Interviewer: The target is 2,3-bisphosphoglycerate-dependent phosphoglycerate mutase from Alphaproteobacteria: MRRLLLLRHAKSEHPAGTADHDRPLNPRGQEAAPRMGAYLAEAGLRPDYVLVSSARRTLETWEGARGPLGGNPGETAHALYEAMAPQILDVIQGAPDNAGTLLVVGHNPGLQDFAVEIVGHGKKADRKRLATQFPTAALAVIDFEAESWSGIAWGTGTLERFVKPKDLDPDADLD

The starting design is a 66-residue minibinder: HYSLSPEQMAKLMEYLPIYIEYNASHRGQGTGLLDPNDPEVQRKLREFLSLKDLYQEILGDIFFDR

Here is the predicted structure of the unmutated complex.
């Protein structure tokens, strides 16, 4: 079994004159990233390998999350920036085969499109939630009966869970 | 609070069909009219992806983020 974790970057800022690649997290995103890292650690969802888009907001999301998970800085993969679903699959298929749990930190719409296309099984309600919205800092956990990352294919994933930041915060009022 | 400019919204709407066609094409379901190796197609797709990611974030602030 192989486990894929898909994490969308946390909430970001859009300062005047800043290129899209360089947009940082906003204060809400800075709070959400460590919350998602703590959840991953507590739930036993610890990645053996981490691929992070080169965008500042995705790098800052992982930087905020990684402490409880052993502090692994991950591999920066520029190919994940502005990636569409087939490009995300290509990157994942190149992951080390000795990684049992792979984390990808990326962007919409490609991340959500990829997740919807790669999942063929799972609770109907979770699959519907995933297809409806993949908000910032949300997490999809997808399991495969594959012998290698190069062997994963469209429609072969089982959606084990889909977690939004609001699902973790009893005070779901983020403003 | 940030919102997309009228120009950014116009580009998002203009480039959306290119993105839809690209996604259909990699599943073998496209019209065949899109050349994915055309530099202009690639440019439009990259601009769409950035604008869409930002737009979805803005919509989350308005409708989903409480």
């Amino acid at each position: 079994m192989r486990r894929l974790l898909l994490l969308r970057h946390a909430k970001s800022e859009h300062p005047a004159g800043t290129a899209d690649h360089d947009r940082p997290l906003n204060p809400r995103g800075q709070e959400a990233a460590p919350r998602m890292g703590a959840y991953l650690a507590e739930a036993g969802l610890r990645p053996d390998y981490v691929l992070v888009s080169s965008a500042r907001r995705t790098l800052e999301t992982w930087e905020g999350a990684r402490g409880p998970l052993g502090g692994n800085p991950g591999e920066t993969a520029h190919a994940l920036y502005e990636a569409m679903a087939p490009q995300i699959l290509d990157v994942i298929q190149g992951a080390p085969d000795n990684a049992g749990t792979l984390l990808v930190v990326g962007h919409n719409p490609g991340l959500q499109d990829f997740a919807v296309e790669i999942v063929g099984h799972g609770k109907k309600a979770d699959r519907k939630r995933l297809a409806t919205q993949f908000p910032t800092a949300a997490l999809a956990v997808i399991d495969f009966e594959a012998e290698s990352w190069s062997g994963i294919a469209w429609g072969t994933g089982t959606l084990e869970r889909f977690v939004k930041p609001k699902d973790l915060d009893p005070d779901a009022d983020l403003d | 609070h940030y919102s997309l400019s009228p120009e950014q919204m116009a580009k998002l709407m203009e480039y959306l069909p290119i993105y839809i066609e690209y996604n259909a094409s990699h599943r073998g379901q496209g019209t065949g009219l899109l050349d994915p190796n055309d530099p202009e197609v690639q440019r439009k797709l990259r601009e769409f992806l950035s604008l869409k990611d930002l737009y979805q974030e803005i919509l989350g602030d308005i409708f989903f983020d409480r």

Where do they meet?

Designer: Every structure and outcome here is inferred from computational prediction rather than measured. The binder's second helix lies across a basic pocket, with its D53 facing target R8 and R57, and its E57 facing target R23. The first helix covers target M84, P86 and P109, a nonpolar patch bordered by the acidic D113 and E117.

Interviewer: Is predicted binding preserved, improved or reduced following D53N in the binder?

Designer: Greatly reduced. In the starting design, D53 forms salt bridges with target R8 and R57 and hydrogen bonds with target H9, H107 and the backbone of N108. Asparagine is similar in size but neutral, and the mutant has no reliable placement on the target, which suggests that the charge matters.

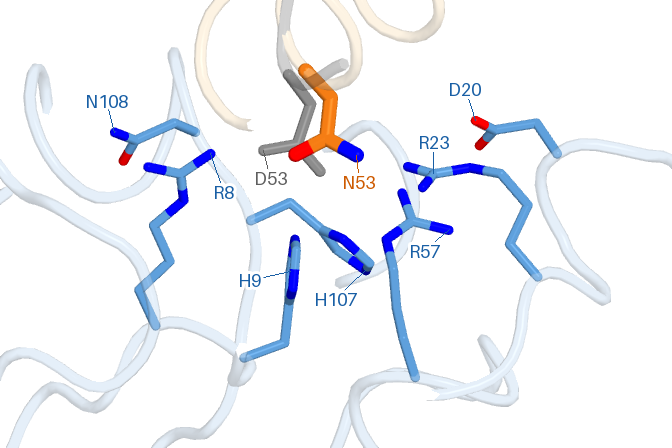
D53N overlaid on the earlier pose, with the old side chain gray, the new one orange, and target residues including R8, R57 and H107 blue. Throughout, dashed lines are the polar contacts of just the one model drawn; the text counts only contacts that most of the models share.

Interviewer: Does the D53H mutant lose or gain predicted affinity relative to the running best?

Designer: It loses a great deal, and its position becomes uncertain. Histidine is larger and mostly neutral, so it probably cannot replace aspartate between the target's arginines.

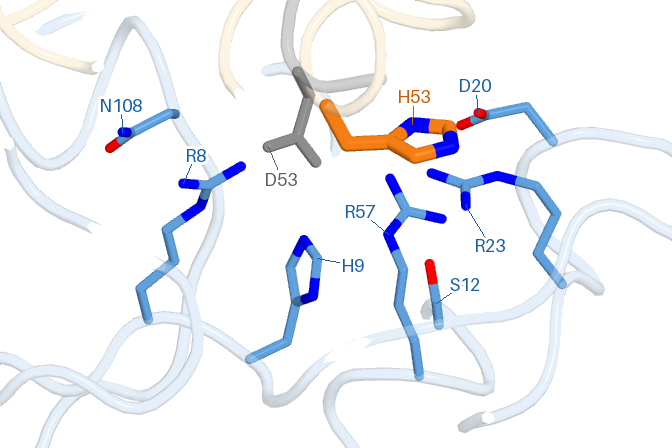
D53H overlaid on the earlier pose, near target R8, H9 and R57.

Interviewer: Up, down or flat: how does H26R affect modelled binding?

Designer: Up, and this becomes the running best. On the first helix, histidine rests against target P86 and W154 and hydrogen bonds to E117. Arginine keeps the P86 contact, gives up W154 and forms a salt bridge with E117, plausibly a better match for that acidic edge. Binder R46, L49 and S50 also pick up contacts with target E82, A83 and D20, respectively.

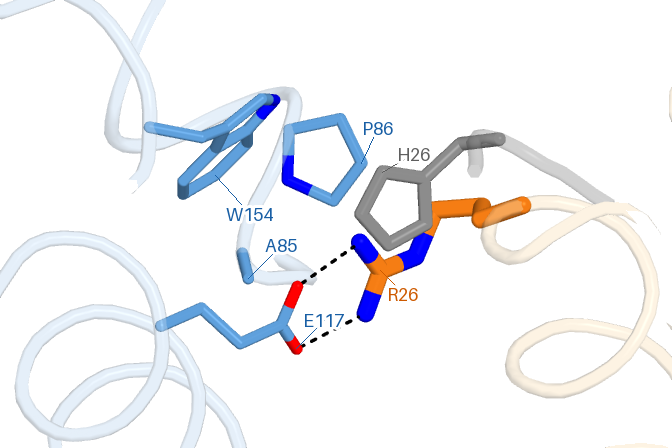
H26R beside target P86, E117 and W154.

Interviewer: Following N23K, is binding expected to hold, improve or weaken?

Designer: To weaken sharply. In the running best, binder N23 only grazes target D113, and with lysine no dependable bound arrangement emerges. A positive charge beside an aspartate looks reasonable, so the contacts don't explain this result.

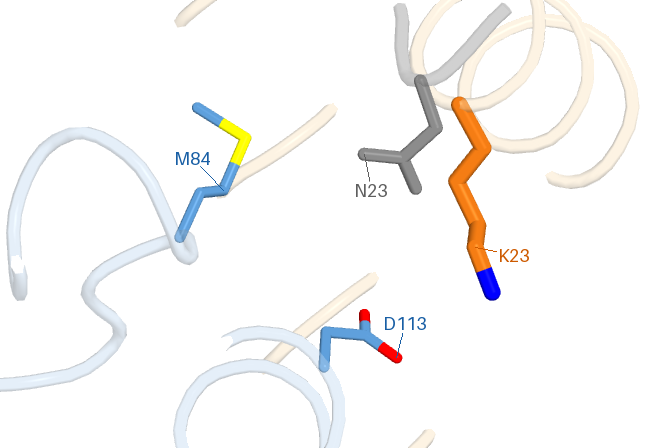
N23K near target M84 and D113.

Interviewer: Tell me whether S3Q with R26V loses or gains computed affinity.

Designer: It loses affinity. Binder position 3, in a loop, has no lasting target contact either way. Valine at 26 touches target P86 and W154 but cannot form the salt bridge to E117. That may account for the loss, though the two changes aren't separated.

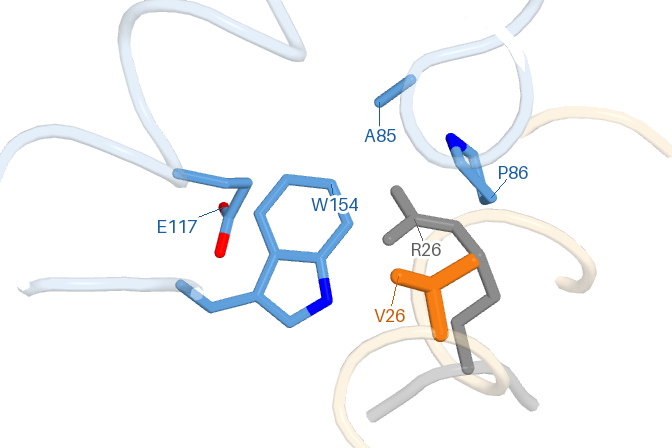
R26V beside target P86, E117 and W154.

Interviewer: Up, down or flat for predicted binding with D53R and Q56L together?

Designer: Far down, with no trustworthy pose. Arginine brings a positive charge toward target R8 and R57, while leucine cannot make the hydrogen bond from binder Q56 to target N108. Either could hurt.

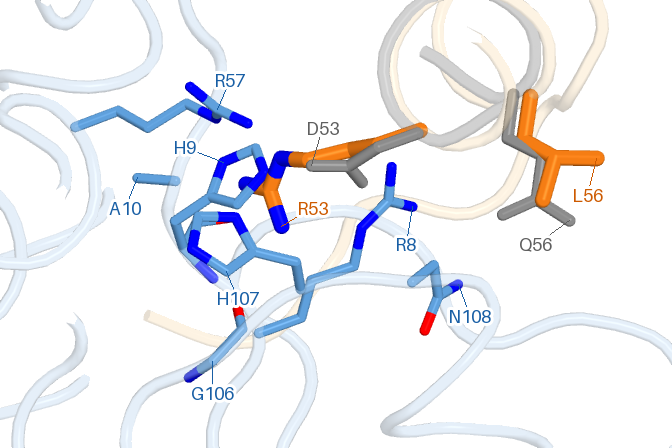
D53R and Q56L overlaid on the earlier pose, near target R8, R57 and N108.

Interviewer: Does L49M preserve, improve or reduce modelled binding?

Designer: It improves it, and joins H26R in the running best. On the second helix, leucine lies against target E82, A83, M84 and P109, and methionine keeps all but A83. Elsewhere, binder Y2 gains a hydrogen bond to target H14, while binder S50 loses one to target D20. The flexible, unbranched chain may fit more comfortably, but the contacts give no clear explanation.

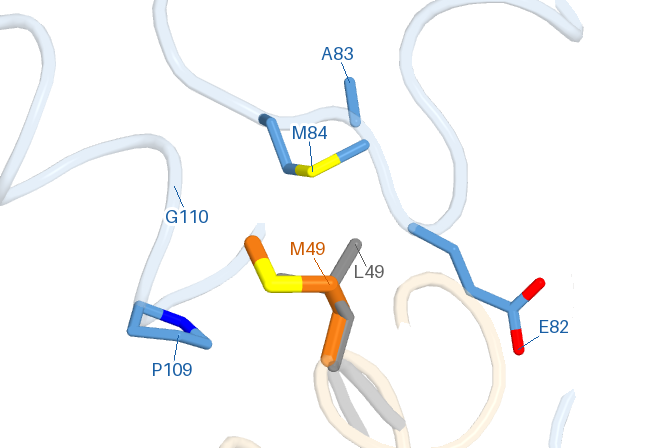
L49M among target E82, A83, M84 and P109.

Interviewer: Against that running best, is M49F predicted to gain or lose affinity?

Designer: To lose heavily. Phenylalanine keeps methionine's partners and adds target A83 and G110, while binder Y2 loses its hydrogen bond to target H14. Touching more residues need not mean fitting better: the rigid ring may be too bulky here.

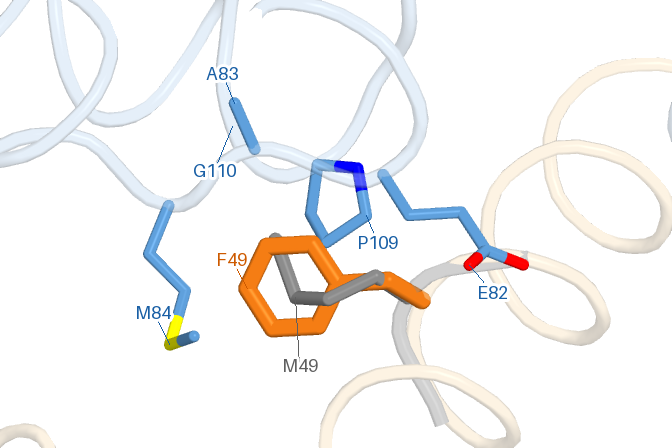
M49F among target E82, A83, M84, P109 and G110.

Interviewer: Do Y22F and F64Q together send computed binding up, down or nowhere?

Designer: Down. The ring at binder position 22 still meets target M84, but glutamine at 64 loses phenylalanine's faint contacts with target Q133 and D175. The hydrogen bond from binder D53 to target H107 also disappears, as do contacts from binder Y2 and L54. Neither change can be blamed alone.

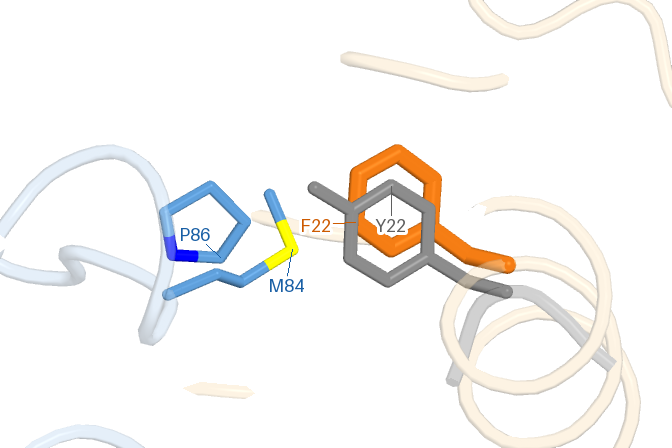
Y22F beside target M84 and P86.

Interviewer: Is expected binding preserved, improved or reduced following L54Q with F64H?

Designer: Severely reduced, and the binder cannot be placed with confidence. Its L54 had leaned on target R23, while its F64 made only glancing contact. Making both of these second-helix positions more polar may remove useful packing, but their shares are unknown.

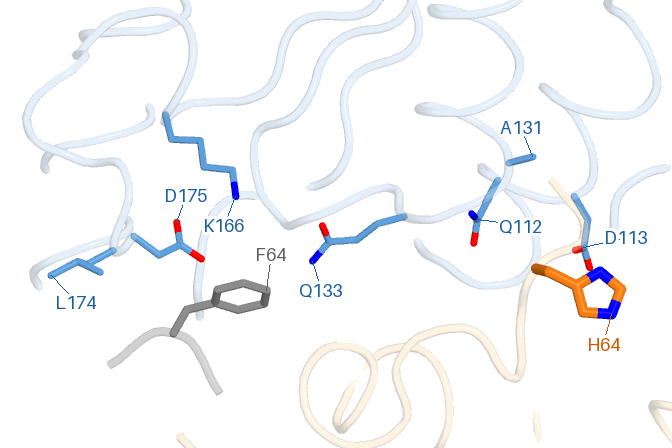
F64H overlaid on the earlier pose, near target Q133 and D175.

Interviewer: Does the mutant with D53L and E57W lose or gain modelled affinity?

Designer: It loses by a wide margin and has no settled pose. Besides D53, it gives up binder E57, which forms a salt bridge with target R23 and hydrogen bonds with target S12. Hydrophobic replacements presumably suit this polar pocket poorly, although the pair doesn't reveal what E57W does alone.

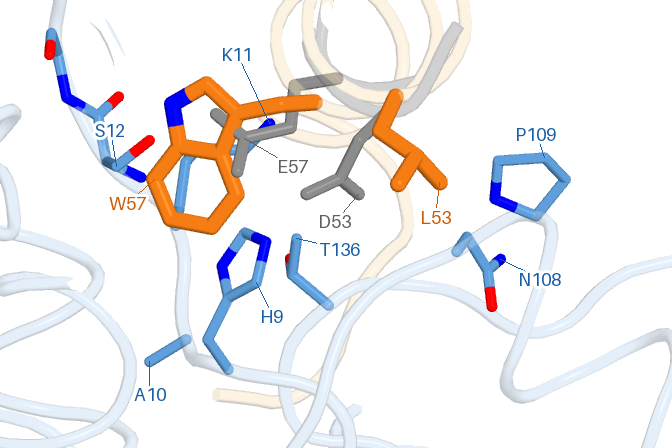
D53L and E57W overlaid on the earlier pose, near target H9, K11, S12 and N108.

Interviewer: Up, down or flat: what is the binding prediction for Y19F?

Designer: Flat, so the running best keeps tyrosine. On the first helix, Y19 touches target P109 and hydrogen bonds to D113. Phenylalanine meets target M84 instead, and binder R66 gains a salt bridge to target D175. The hydroxyl seems dispensable, or the new contacts offset its loss.

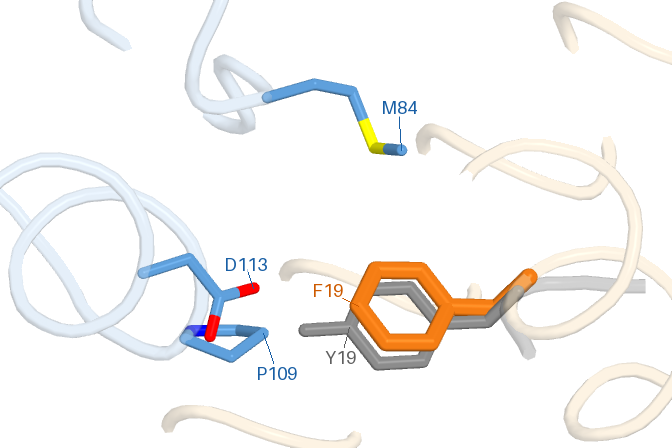
Y19F near target M84, P109 and D113.

Interviewer: With R46N, is computed binding maintained, improved or reduced?

Designer: Much reduced, leaving the pose in doubt. Binder R46, on the second helix, lies against target E82. The shorter, neutral asparagine may lack the reach or the charge that suits this acidic neighbor.

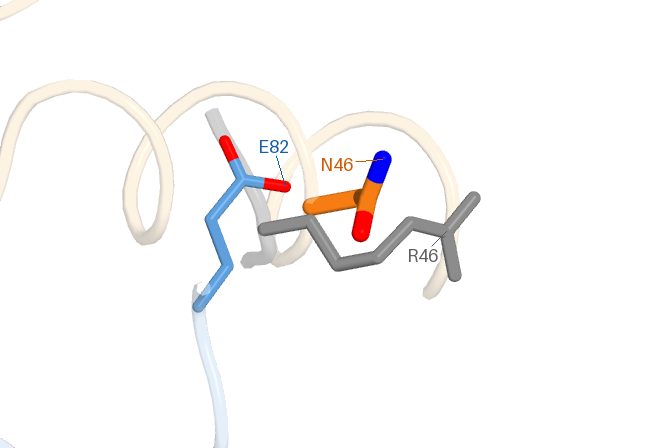
R46N overlaid on the earlier pose, beside target E82.

Interviewer: Is affinity expected to rise or fall when R46K comes with L54D?

Designer: To fall steeply, with no convincing placement. Lysine keeps the positive charge near target E82 but may not pack as arginine does. Aspartate removes the nonpolar side chain that touched target R23, and puts an acid near target D20. Either change could be responsible.

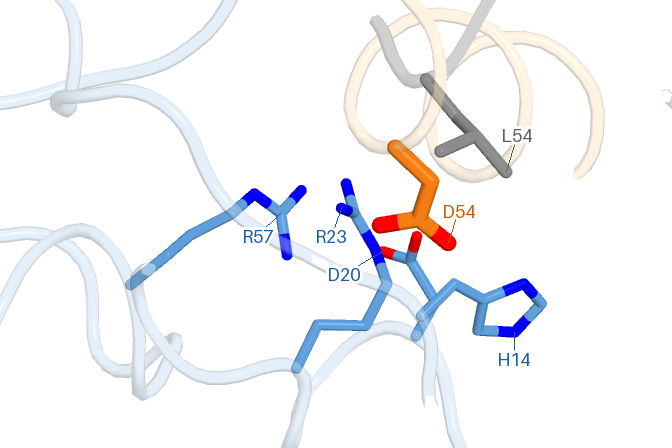
L54D overlaid on the earlier pose, near target H14, D20 and R23.

Interviewer: And D53L alone: is modelled binding up, down or flat?

Designer: Far down, and the pose is again unreliable. Leucine's side chain can make neither the salt bridges to target R8 and R57 nor the hydrogen bonds to the target's histidines. Like asparagine and histidine, it points to a need for aspartate's negative charge.

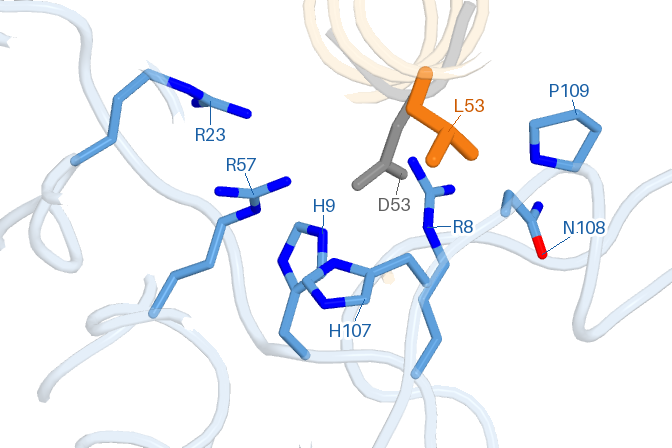
D53L overlaid on the earlier pose, near target R8, H9, R57 and H107.

Interviewer: Is predicted binding preserved, improved or reduced following N23K with G60E?

Designer: Improved, and both changes enter the running best. Binder G60 had no stable target contact. Glutamate there forms salt bridges with target R8 and K11, rests against P135 and hydrogen bonds to T136. Binder K23 turns a marginal contact with target D113 into a salt bridge, though binder R27 loses its own to target E117. N23K fared badly alone, before L49M, so its effect seems to depend on context. E60 may help anchor the helix, but no mutant isolates it.

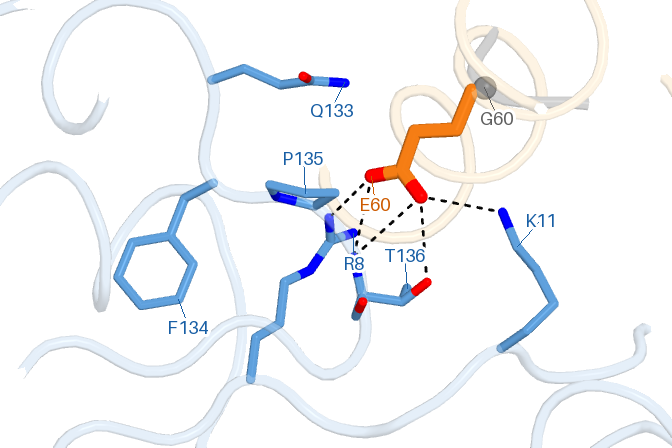
G60E among target R8, K11, P135 and T136.

Interviewer: Does Y2Q with E60R lose or gain computed affinity relative to the running best?

Designer: It loses a great deal, and no clear pose remains. Arginine reverses the charge facing target R8 and K11, which probably causes repulsion. However, Y2Q also removes the ring that touches target H14, so the loss cannot be assigned to position 60 alone.

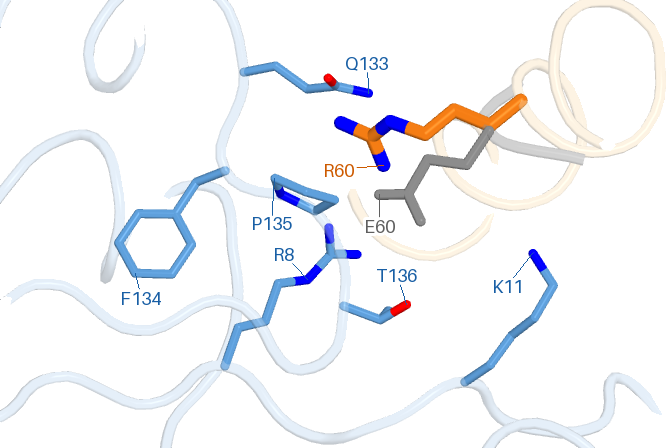
E60R near target R8, K11, P135 and T136.

Interviewer: Which design comes out best overall?

Designer: The one carrying N23K, H26R, L49M and G60E. It is predicted to bind far better than the start, with a confidently modelled interface: HYSLSPEQMAKLMEYLPIYIEYKASRRGQGTGLLDPNDPEVQRKLREFMSLKDLYQEILEDIFFDR

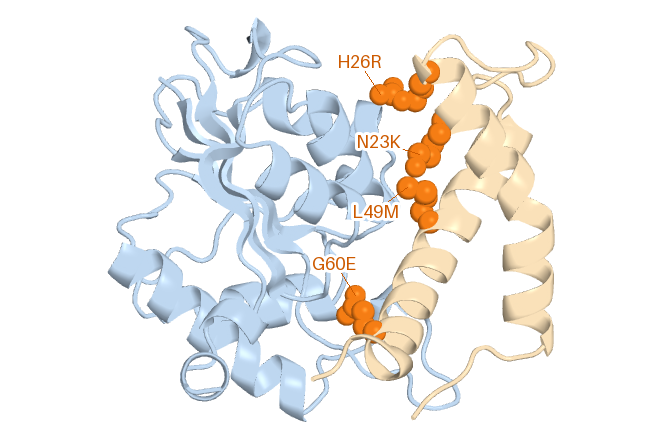
The final complex, with the target pale blue, the binder pale orange, and the side chains changed by N23K, H26R, L49M and G60E as orange spheres.

Interviewer: What does this target want from a binder?

Designer: The predictions favor a row of acids facing the target's basic pocket. Binder D53 has the clearest support, since every replacement fares far worse. Binder E57, E60, D61 and D65 extend the salt bridges to target R8, K11, R23 and R28, though none is changed on its own.

On the first helix, they favor positive side chains facing the target's acids: R26 toward E117, and K23 toward D113, the latter only in the design that also has M49 and E60. Between these charged regions, binder Y19, Y22, L45 and M49 cover the nonpolar patch, with methionine preferred at 49 and phenylalanine tolerated at 19. They also favor keeping binder R46 and, less certainly, L54.

The things to avoid, by these predictions, are removing or reversing the negative charges in the pocket, putting a bulky ring at 49, and assuming that a change behaves the same alone as in combination.